User: Which surface of the target does this nanobody cover? The target is a helix-turn-helix transcriptional regulator from Bacillales, possibly just one domain of it.

Target: MKLNEWLLNYRKDSGLTQQEVADKAGMARTTYSSIEQGRRKPSVAKAMRIASLLGFKWTLFFDEKLRDSSHCFEDKKVKT

Starting nanobody: QVQLVESGGGLVQPRGSLRLSCAASGFTLGGTVNSWYRQAPGKEREMVSTIIDLLGYINYSDSVKGRFTISRDNAKNTVYLHMNSLKPEDTAVYYCNARDAFIGPWGQGTQVTVSS

Here is the predicted structure of the unmutated complex.
């Protein structure tokens, strides 16, 4: 089981609940929860609706390298 | 050319105020999600405020609630962060971000320093 922590973080930054995301993206809350927990990949249509709502590139659902660059300054290495 | 340019940072006394601006060019801010993030030396970047224009939703981190206000002026294609009651702990580089399903540009950052 693989938690989509990047998606959780976008939702938390927005201040929306899972129910609110699901309602606005046109899906059941249980479907959204399964996507966020990494148990289900969304269709392209669902991916685009979630991405438009929370503000991230829809391709993040399908490419792990893009996930890192969308939530941090991957184009500029951020030193810790 | 999609670009964000932050401005308005500087040196300010404790309990002072600043307004940061983030002007967009090459795209329209309307319909995007806009966030301010900050990063202090030796710390991880943190979300400060997020606005989802289409929903009228605004979120603030607990550390800035009641002191900072995010707003957007669509006619000027600009998002603002109004910072009041500033504390030394607010010292950081502040970054503006705008994003939708296809784009997610970042500004280069503007330094805010609150003297101690």
């Amino acid at each position: 089981m693989k938690l989509n922590e990047w998606l959780l973080n976008y939702r938390k930054d927005s201040g929306l609940t899972q129910q609110e995301v699901a309602d606005k993206a046109g899906m059941a809350r249980t479907t959204y929860s399964s996507i966020e927990q990494g148990r289900r990949k969304p269709s392209v249509a669902k991916a685009m609706r979630i991405a438009s709502l929370l503000g991230f590139k829809w391709t993040l659902f399908f490419d792990e390298k893009l996930r890192d660059s969308s939530h941090c300054f991957e184009d500029k290495k951020v030193k810790t | 050319q999609v670009q964000l340019v932050e401005s308005g940072g500087g040196l300010v006394q404790p309990r002072g105020s600043l307004r940061l601006s983030c002007a967009a060019s090459g795209f329209t801010l309307g319909g995007t999600v806009n966030s301010w993030y900050r990063q202090a030396p030796g710390k991880e970047r943190e979300m400060v405020s997020t606005i989802i224009d289409l929903l009228g939703y605004i979120n603030y981190s607990d550390s800035v609630k009641g002191r900072f206000t995010i707003s957007r002026d669509n006619a000027k294609n600009t998002v603002y962060l109004h910072m009041n009651s500033l504390k030394p702990e607010d010292t950081a580089v502040y970054y503006c971000n705008a994003r939708d399903a296809f784009i997610g540009p970042w500004g280069q950052g503007t330094q805010v320093t609150v003297s101690s």

Reply: It covers two neighbouring patches of helix and loop. The nanobody's CDR2 and framework meet the target from Asp13 to Leu16, with CDR2 also reaching Lys24. CDR3 lies along the target between Met48 and Trp58, making backbone hydrogen bonds. Nanobody numbering is sequential. All structures and binding outcomes here are computed predictions, not measurements.

User: Take each mutant against the incumbent, the best design so far. Can you tell me whether Val33Ile, Leu55Tyr and Arg99Met together damage the interface?

Reply: Yes, predicted binding suffers greatly. In the incumbent, Val33 rests against the target's Leu54 and Gly55, and Leu55 against its Leu16, Lys24 and Leu53. Binder Arg99 meets target Tyr10 and hydrogen-bonds to the Gly55 backbone, which a methionine side chain cannot reproduce. The mutant has no reliable modelled placement, and no single substitution can be blamed.

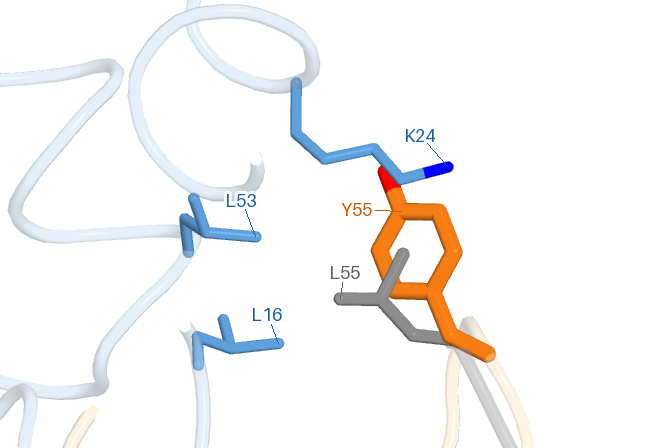
Leu55Tyr overlaid on the incumbent's pose, with the old side chain gray, the new one orange, and target Leu16, Lys24 and Leu53 blue. The close-ups each come from a single predicted structure, whose polar contacts are dashed; the description keeps to bonds found in a majority of the models.

User: Compare the Ala101Gln mutant with the incumbent: which binds more tightly?

Reply: Neither; they are predicted to be about equivalent. Ala101 in CDR3 contacts target Ala51 and Ser52 and shares a backbone hydrogen bond with Trp58. Glutamine keeps all this, adding a hydrogen bond to Ser52 and packing against Trp58. There seems to be room for it, but the extra contacts bring no clear gain, so alanine stays.

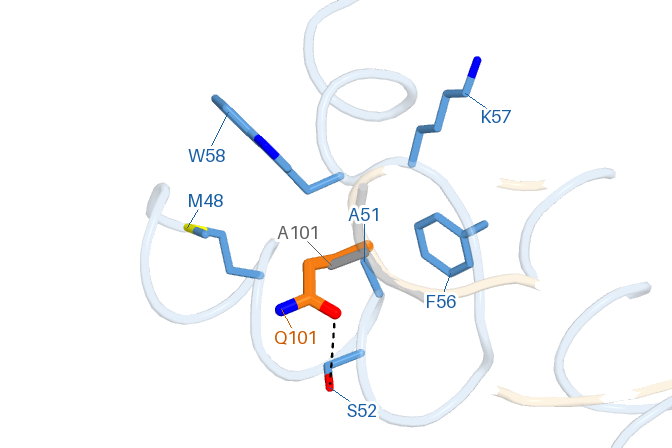
Ala101Gln beside target Ala51, Ser52 and Trp58.

User: Does the nanobody bind better with just Val33Ile and Arg99Met?

Reply: No, it is predicted to bind far worse, with no dependable pose. The damage therefore does not require Leu55Tyr. Both positions border target Gly55, where the larger isoleucine might crowd the loop or methionine might forfeit arginine's hydrogen bond.

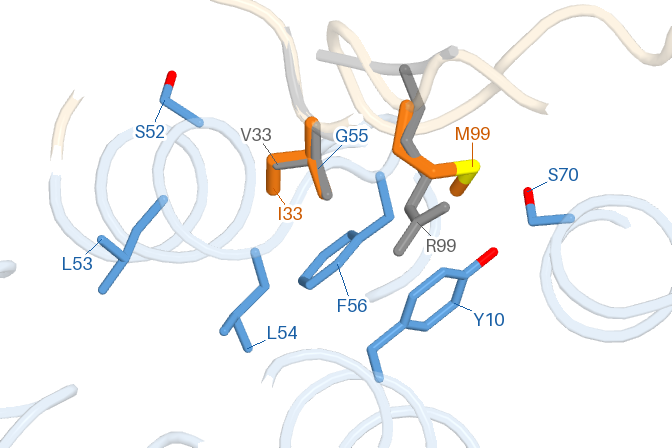
Val33Ile and Arg99Met overlaid on the incumbent's pose, near target Tyr10, Leu54 and Gly55.

User: Does Phe102Trp improve binding?

Reply: No, it makes predicted binding much worse. Phe102 in CDR3 lies against target Met48 and Trp58, a hydrophobic surface suited to an aromatic ring. Tryptophan's larger ring system may not fit, although the mutant's placement is too uncertain to show a clash.

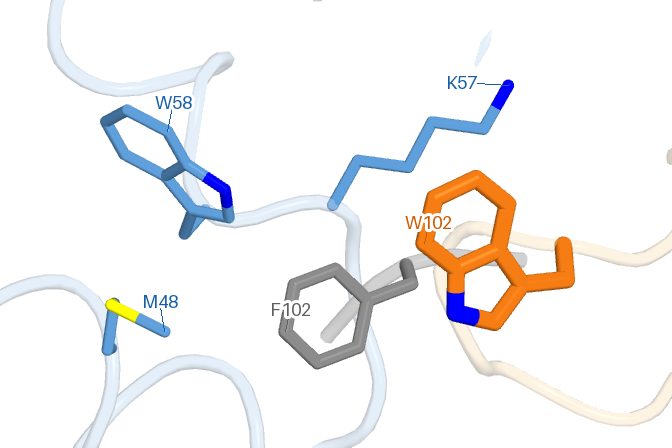
Phe102Trp overlaid on the incumbent's pose, near target Met48, Lys57 and Trp58.

User: Would Thr50Asn, Ile52Thr and Leu55Asp damage the interface?

Reply: Yes, binding is expected to suffer badly, and no clear pose emerges. In the incumbent's CDR2, Thr50 hydrogen-bonds to the target's Asp13 backbone, while Ile52 and Leu55 both cover target Leu16. Making this face more polar plausibly costs hydrophobic packing, but the individual effects cannot be separated.

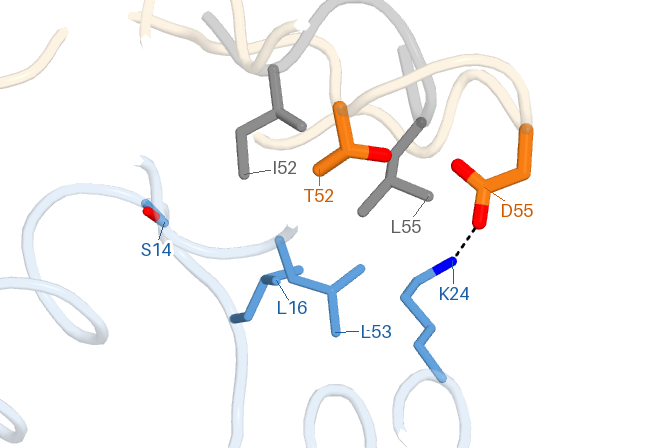
Ile52Thr and Leu55Asp with target Ser14, Leu16, Lys24 and Leu53.

User: Which binds more tightly, the incumbent or a mutant with Thr50Arg, Asp100Ile and Gly104Trp?

Reply: The incumbent does, by a wide predicted margin. Its Thr50 sits against target Asp13, its Asp100 pairs backbones with target Phe56, and its Gly104 grazes target Lys57. Arginine and tryptophan add considerable bulk where small residues sit, so crowding is possible, though no trustworthy pose confirms it.

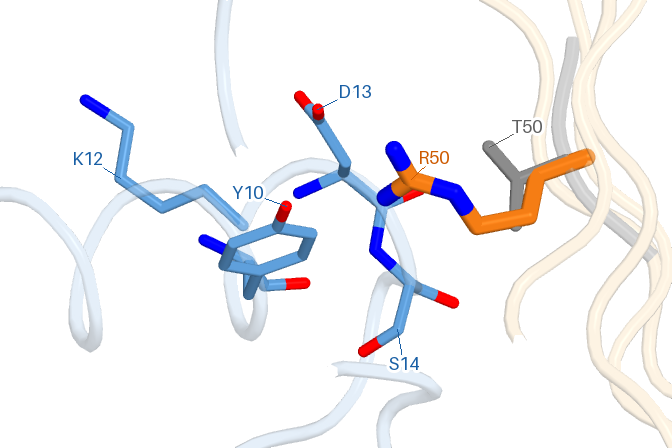
Thr50Arg overlaid on the incumbent's pose, near target Lys12, Asp13 and Ser14.

User: Is binding better with Arg99Thr alone?

Reply: No, the prediction is far worse, and the mutant cannot be placed reliably. This isolates binder Arg99 as important. Threonine is probably too short both to lie against target Tyr10 and to reach the backbone of Gly55.

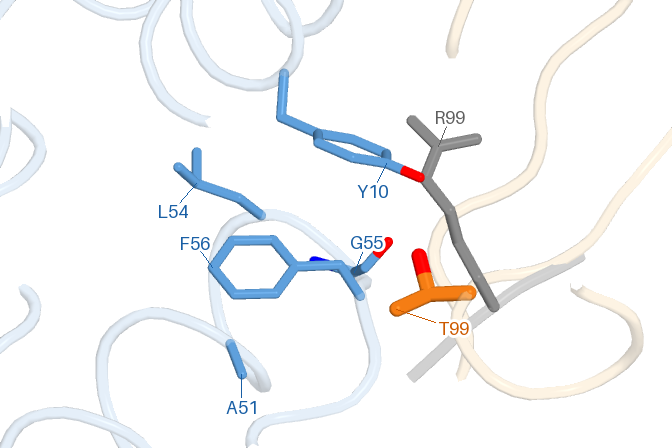
Arg99Thr overlaid on the incumbent's pose, near target Tyr10, Leu54 and Gly55.

User: Do Thr50Arg, Tyr57Trp and Asp100Glu improve binding?

Reply: No, they make computed binding much worse, leaving the pose unresolved. Binder Tyr57 leans on target Leu16, and tryptophan could disturb that fit, whereas glutamate could in principle keep Asp100's backbone bond. Thr50Arg appears in another poor mutant despite the nearby negative charge of target Asp13, which is suggestive without isolating it.

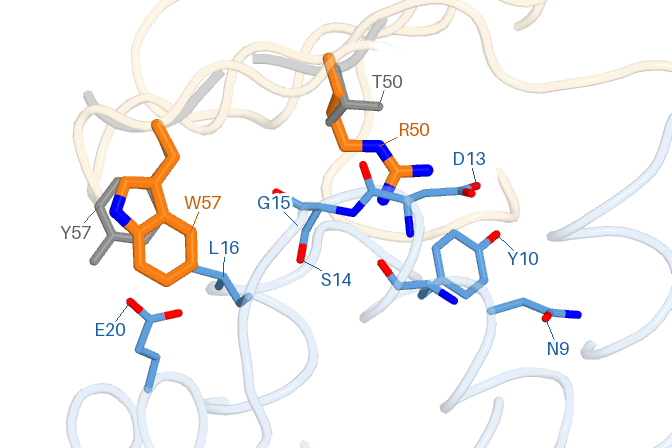
Thr50Arg and Tyr57Trp overlaid on the incumbent's pose, near target Asp13, Ser14 and Leu16.

User: Can you tell me whether Gly104Lys damages the interface?

Reply: Yes, predicted binding suffers. Binder Gly104 only brushes target Lys57, and the mutant's placement is uncertain, so contacts explain little. A long, positive side chain may be unwelcome near that lysine.

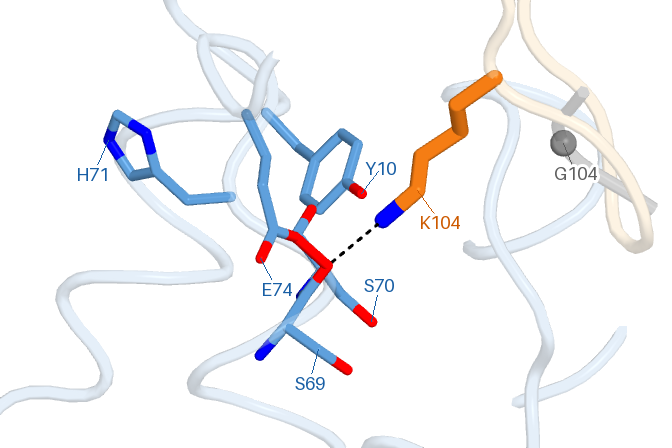
Gly104Lys with target Tyr10, Ser70, His71 and Glu74.

User: Compare Phe102Asp with the incumbent: which binds more tightly?

Reply: The incumbent is predicted to, by far. Aspartate offers a small, charged group in place of the ring covering target Met48 and Trp58, and no convincing pose results. Since tryptophan also fares badly, this site appears to need both hydrophobicity and a particular size.

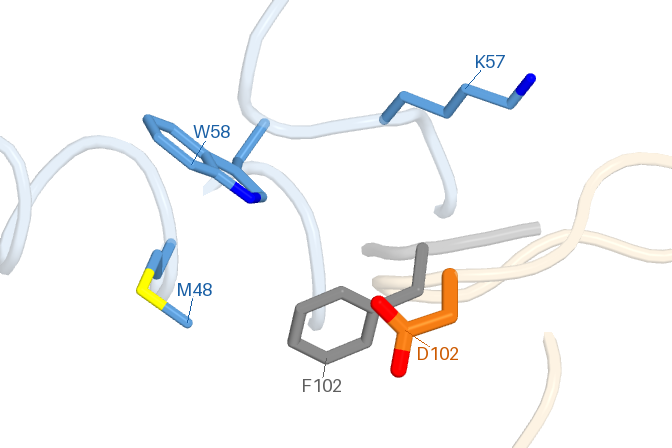
Phe102Asp overlaid on the incumbent's pose, near target Met48, Lys57 and Trp58.

User: Does the nanobody bind better with Arg99Leu?

Reply: No, modelled binding is far worse, without a settled pose. Leucine could offer nonpolar surface to target Tyr10, but its side chain cannot hydrogen-bond to Gly55. Together with the threonine result, this suggests that arginine's combination of reach and hydrogen-bond donors matters.

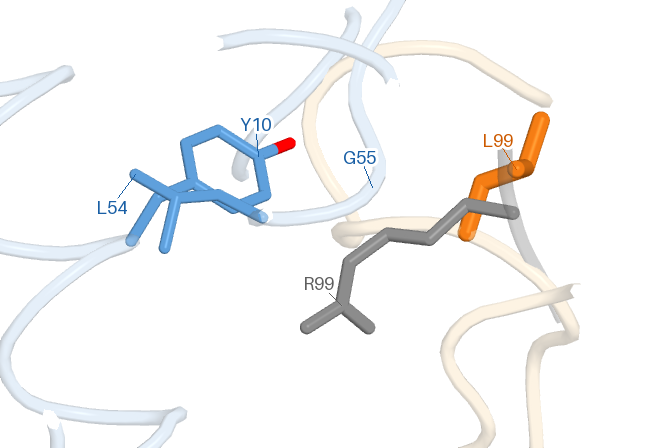
Arg99Leu overlaid on the incumbent's pose, near target Tyr10, Leu54 and Gly55.

User: Do Leu55Asp, Tyr57Thr and Ala101Gln improve binding?

Reply: Yes, predicted binding improves, and this mutant becomes the incumbent. Binder positions 55 and 57 give up their packing on target Leu16 and form polar bonds with target Lys24: a salt bridge from Asp55 and a hydrogen bond from Thr57. Binder Gln101 makes only light contact.

The pose also shifts. Binder Thr50 gains contact with target Ser14, and binder Leu54 with target Leu53. Binder Asn59 moves its hydrogen bond from the target's Asp13 backbone to that of Ser14, while binder Val33 leaves target Gly55. Because Ala101Gln alone is neutral, the Lys24 pairing is an attractive explanation, but the gain belongs to the combination.

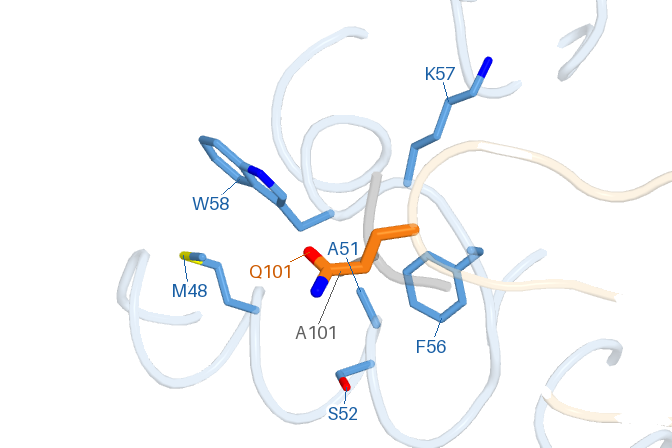
Ala101Gln among target Met48, Ser52, Phe56, Lys57 and Trp58.

User: Would Gly30Glu and Gly104Asn damage the interface?

Reply: No, they are predicted to benefit binding greatly, and both are carried forward. Position 30 in CDR1 has no persistent target contact before or after. Binder Gly104 has none in the shifted pose, and asparagine only skims target Tyr10 and Cys72. These contacts do not explain so large a gain. Replacing glycines might stiffen the loops, but that is conjecture.

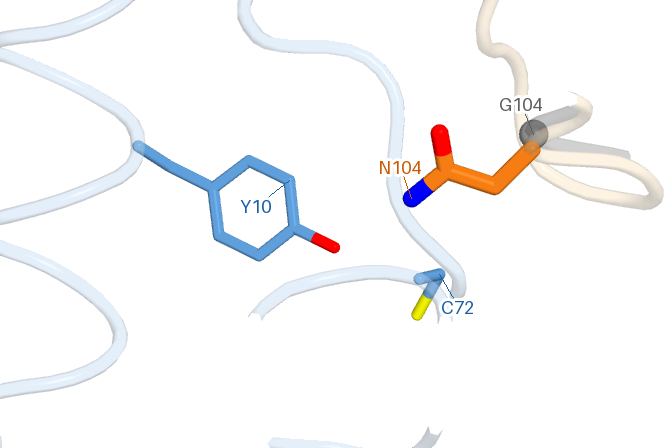
Gly104Asn near target Tyr10 and Cys72, with the previous binder overlaid on the new pose.

User: Which binds more tightly, the incumbent or the mutant with Ile52Tyr and Asn104Thr?

Reply: The incumbent, by a large computed margin. Its Ile52 fits against target Ser14 and Leu16. Tyrosine leaves Leu16 and hydrogen-bonds to the target backbone at Asp13 and Ser14, while binder Thr104 makes no lasting contact. The nanobody shifts, gaining some contacts elsewhere, but its framework residues Tyr37 and Met47 lose target Asp13. That loss may outweigh the new bonds.

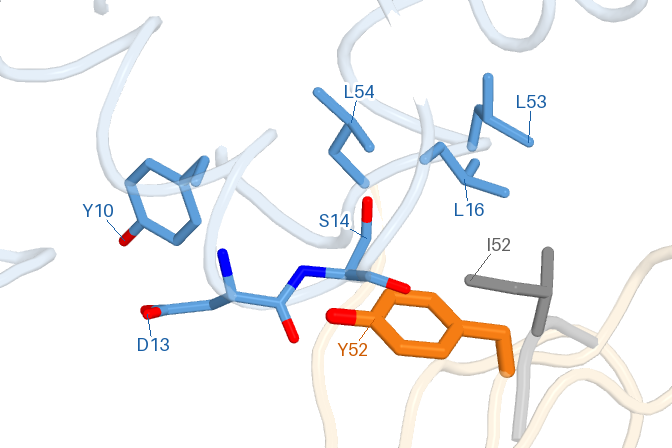
Ile52Tyr with target Asp13, Ser14, Leu16 and Leu54.

User: Is binding better with Thr57Asp?

Reply: No, it is predicted to be worse. The hydrogen bond to target Lys24 becomes a salt bridge, but the pose moves and binder Asn59 loses its bond to the target's Gly15 backbone. With binder Asp55 already pairing with that lysine, another nearby negative charge may add little and disturb the loop.

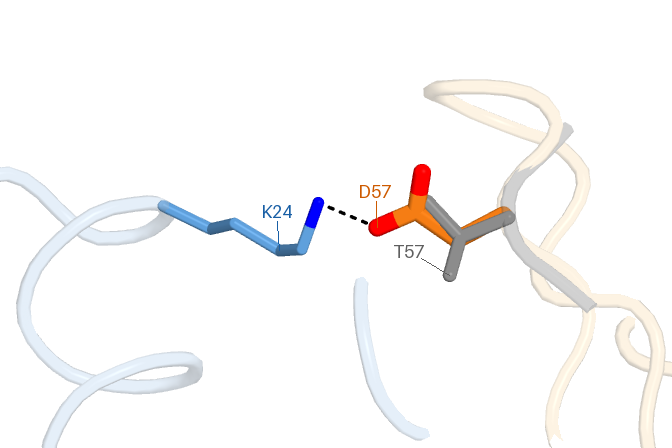
Thr57Asp beside target Lys24.

User: Do Asn59Thr, Arg99Tyr and Asn104Ala improve binding?

Reply: No, they make expected binding much worse, with no credible pose. In the incumbent, Asn59 bonds to the target backbone at Ser14 and Gly15, and Arg99 now bonds to target Ser14 and the Leu54 backbone. The substitutions probably disrupt this network, along with Asn104's light contacts. Losing arginine fits the earlier results, though it is not isolated here.

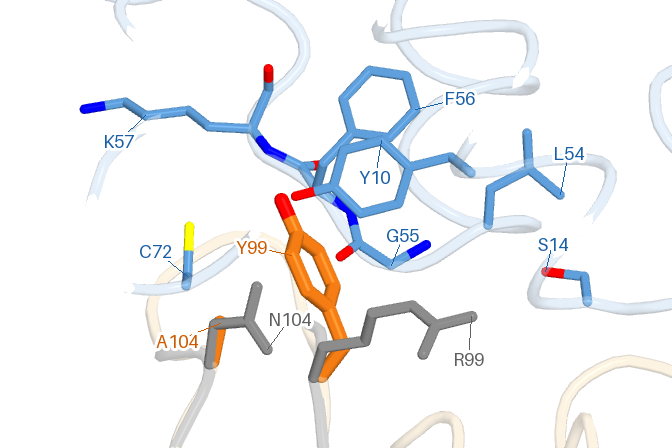
Arg99Tyr and Asn104Ala overlaid on the incumbent's pose, near target Tyr10, Ser14, Gly55 and Cys72.

User: Can you tell me whether Asp100Asn damages the interface?

Reply: No, it benefits predicted binding and joins the incumbent. Binder Asp100 lightly touches target Gly55 and Phe56. Asparagine does likewise and also brushes Lys57, while neighbouring binder Gln101 settles against target Ala51. Removing the charge while keeping the size may make it cheaper to shed water beside this loop.

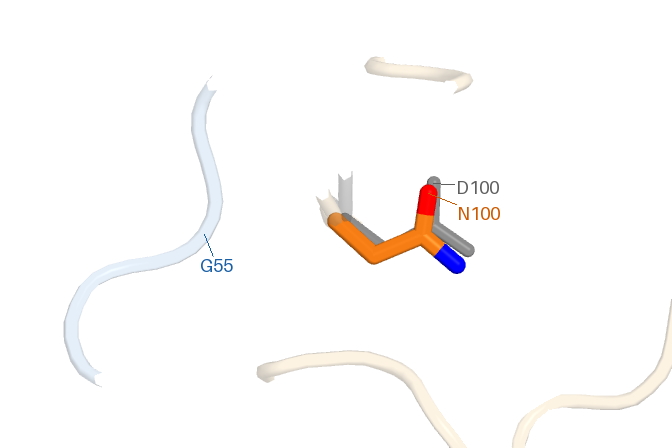
Asp100Asn beside target Gly55.

User: Compare Thr50Asp with the incumbent: which binds more tightly?

Reply: The incumbent does, and the predicted gap is large. Its Thr50 hydrogen-bonds to the target's Asp13 backbone and nestles against Ser14. The mutant has no reliable pose, but aspartate lacks threonine's hydroxyl donor and would bring a negative charge close to Asp13, so repulsion is plausible.

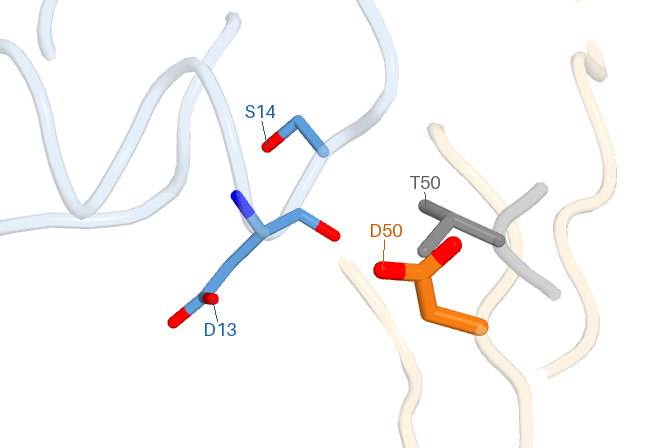
Thr50Asp beside target Asp13 and Ser14.

User: Does the nanobody bind better with Leu54Phe?

Reply: No, predicted binding is about the same, so leucine stays. Binder Leu54 in CDR2 contacts target Leu53. Phenylalanine keeps that contact and reaches target Lys24, but binder Gln101 loses its packing against target Ala51. The changes may offset each other.

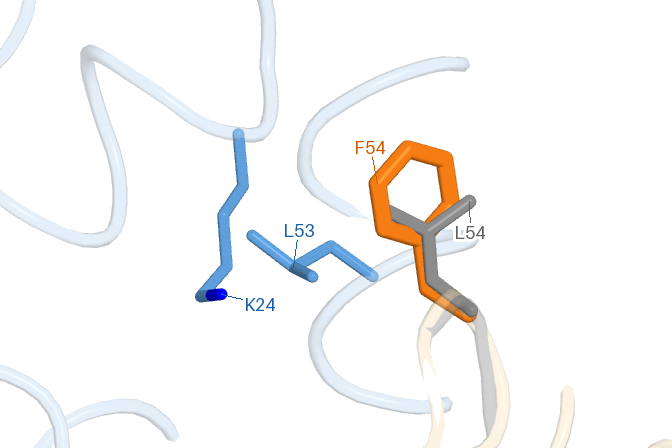
Leu54Phe near target Lys24 and Leu53, with the incumbent overlaid on the mutant's pose.

User: Which design is best overall?

Reply: The one carrying Gly30Glu, Leu55Asp, Tyr57Thr, Asp100Asn, Ala101Gln and Gly104Asn. It is predicted to bind far better than the starting nanobody, and its interface is modelled with confidence.

Final nanobody: QVQLVESGGGLVQPRGSLRLSCAASGFTLEGTVNSWYRQAPGKEREMVSTIIDLDGTINYSDSVKGRFTISRDNAKNTVYLHMNSLKPEDTAVYYCNARNQFINPWGQGTQVTVSS

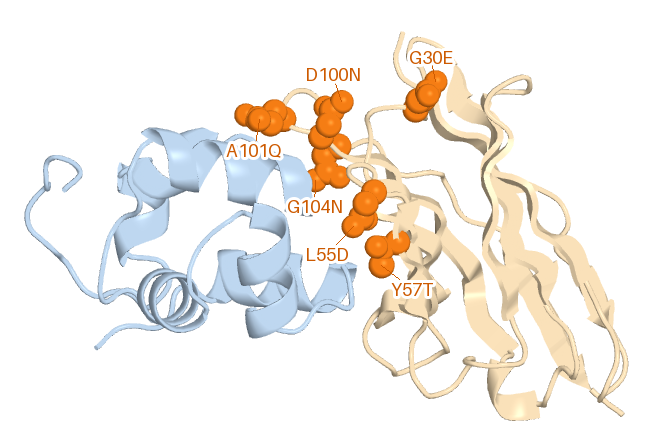
The final complex, with the target pale blue, the binder pale orange, and side chains that differ from the start as orange spheres.

User: What does this target want from a binder?

Reply: The predictions favor a close polar fit around the target's Asp13 to Gly15. Binder Tyr37, Thr50 and Asn59 supply hydrogen bonds, with Met47 and Ile52 packing alongside. At target Lys24, they favor an acidic binder Asp55 accompanied by a neutral Thr57, with leucine or phenylalanine at binder position 54 covering target Leu53.

In CDR3, they favor the long, hydrogen-bonding Arg99 and a neutral Asn100, and they accommodate Gln101 against target Ala51, Phe56 and Lys57. Binder Phe102 is worth keeping because both replacements fare badly in the starting design, although it is not among the final design's main contacts. Binder Glu30 and Asn104 are favored as a pair, for reasons the contacts leave open.

The predictions argue against replacing binder Arg99, putting a charge at position 50 (shown directly only for aspartate), adding a second acid at 57, or placing lysine at 104. They also caution against combinations that gain new bonds while pulling the framework away from target Asp13.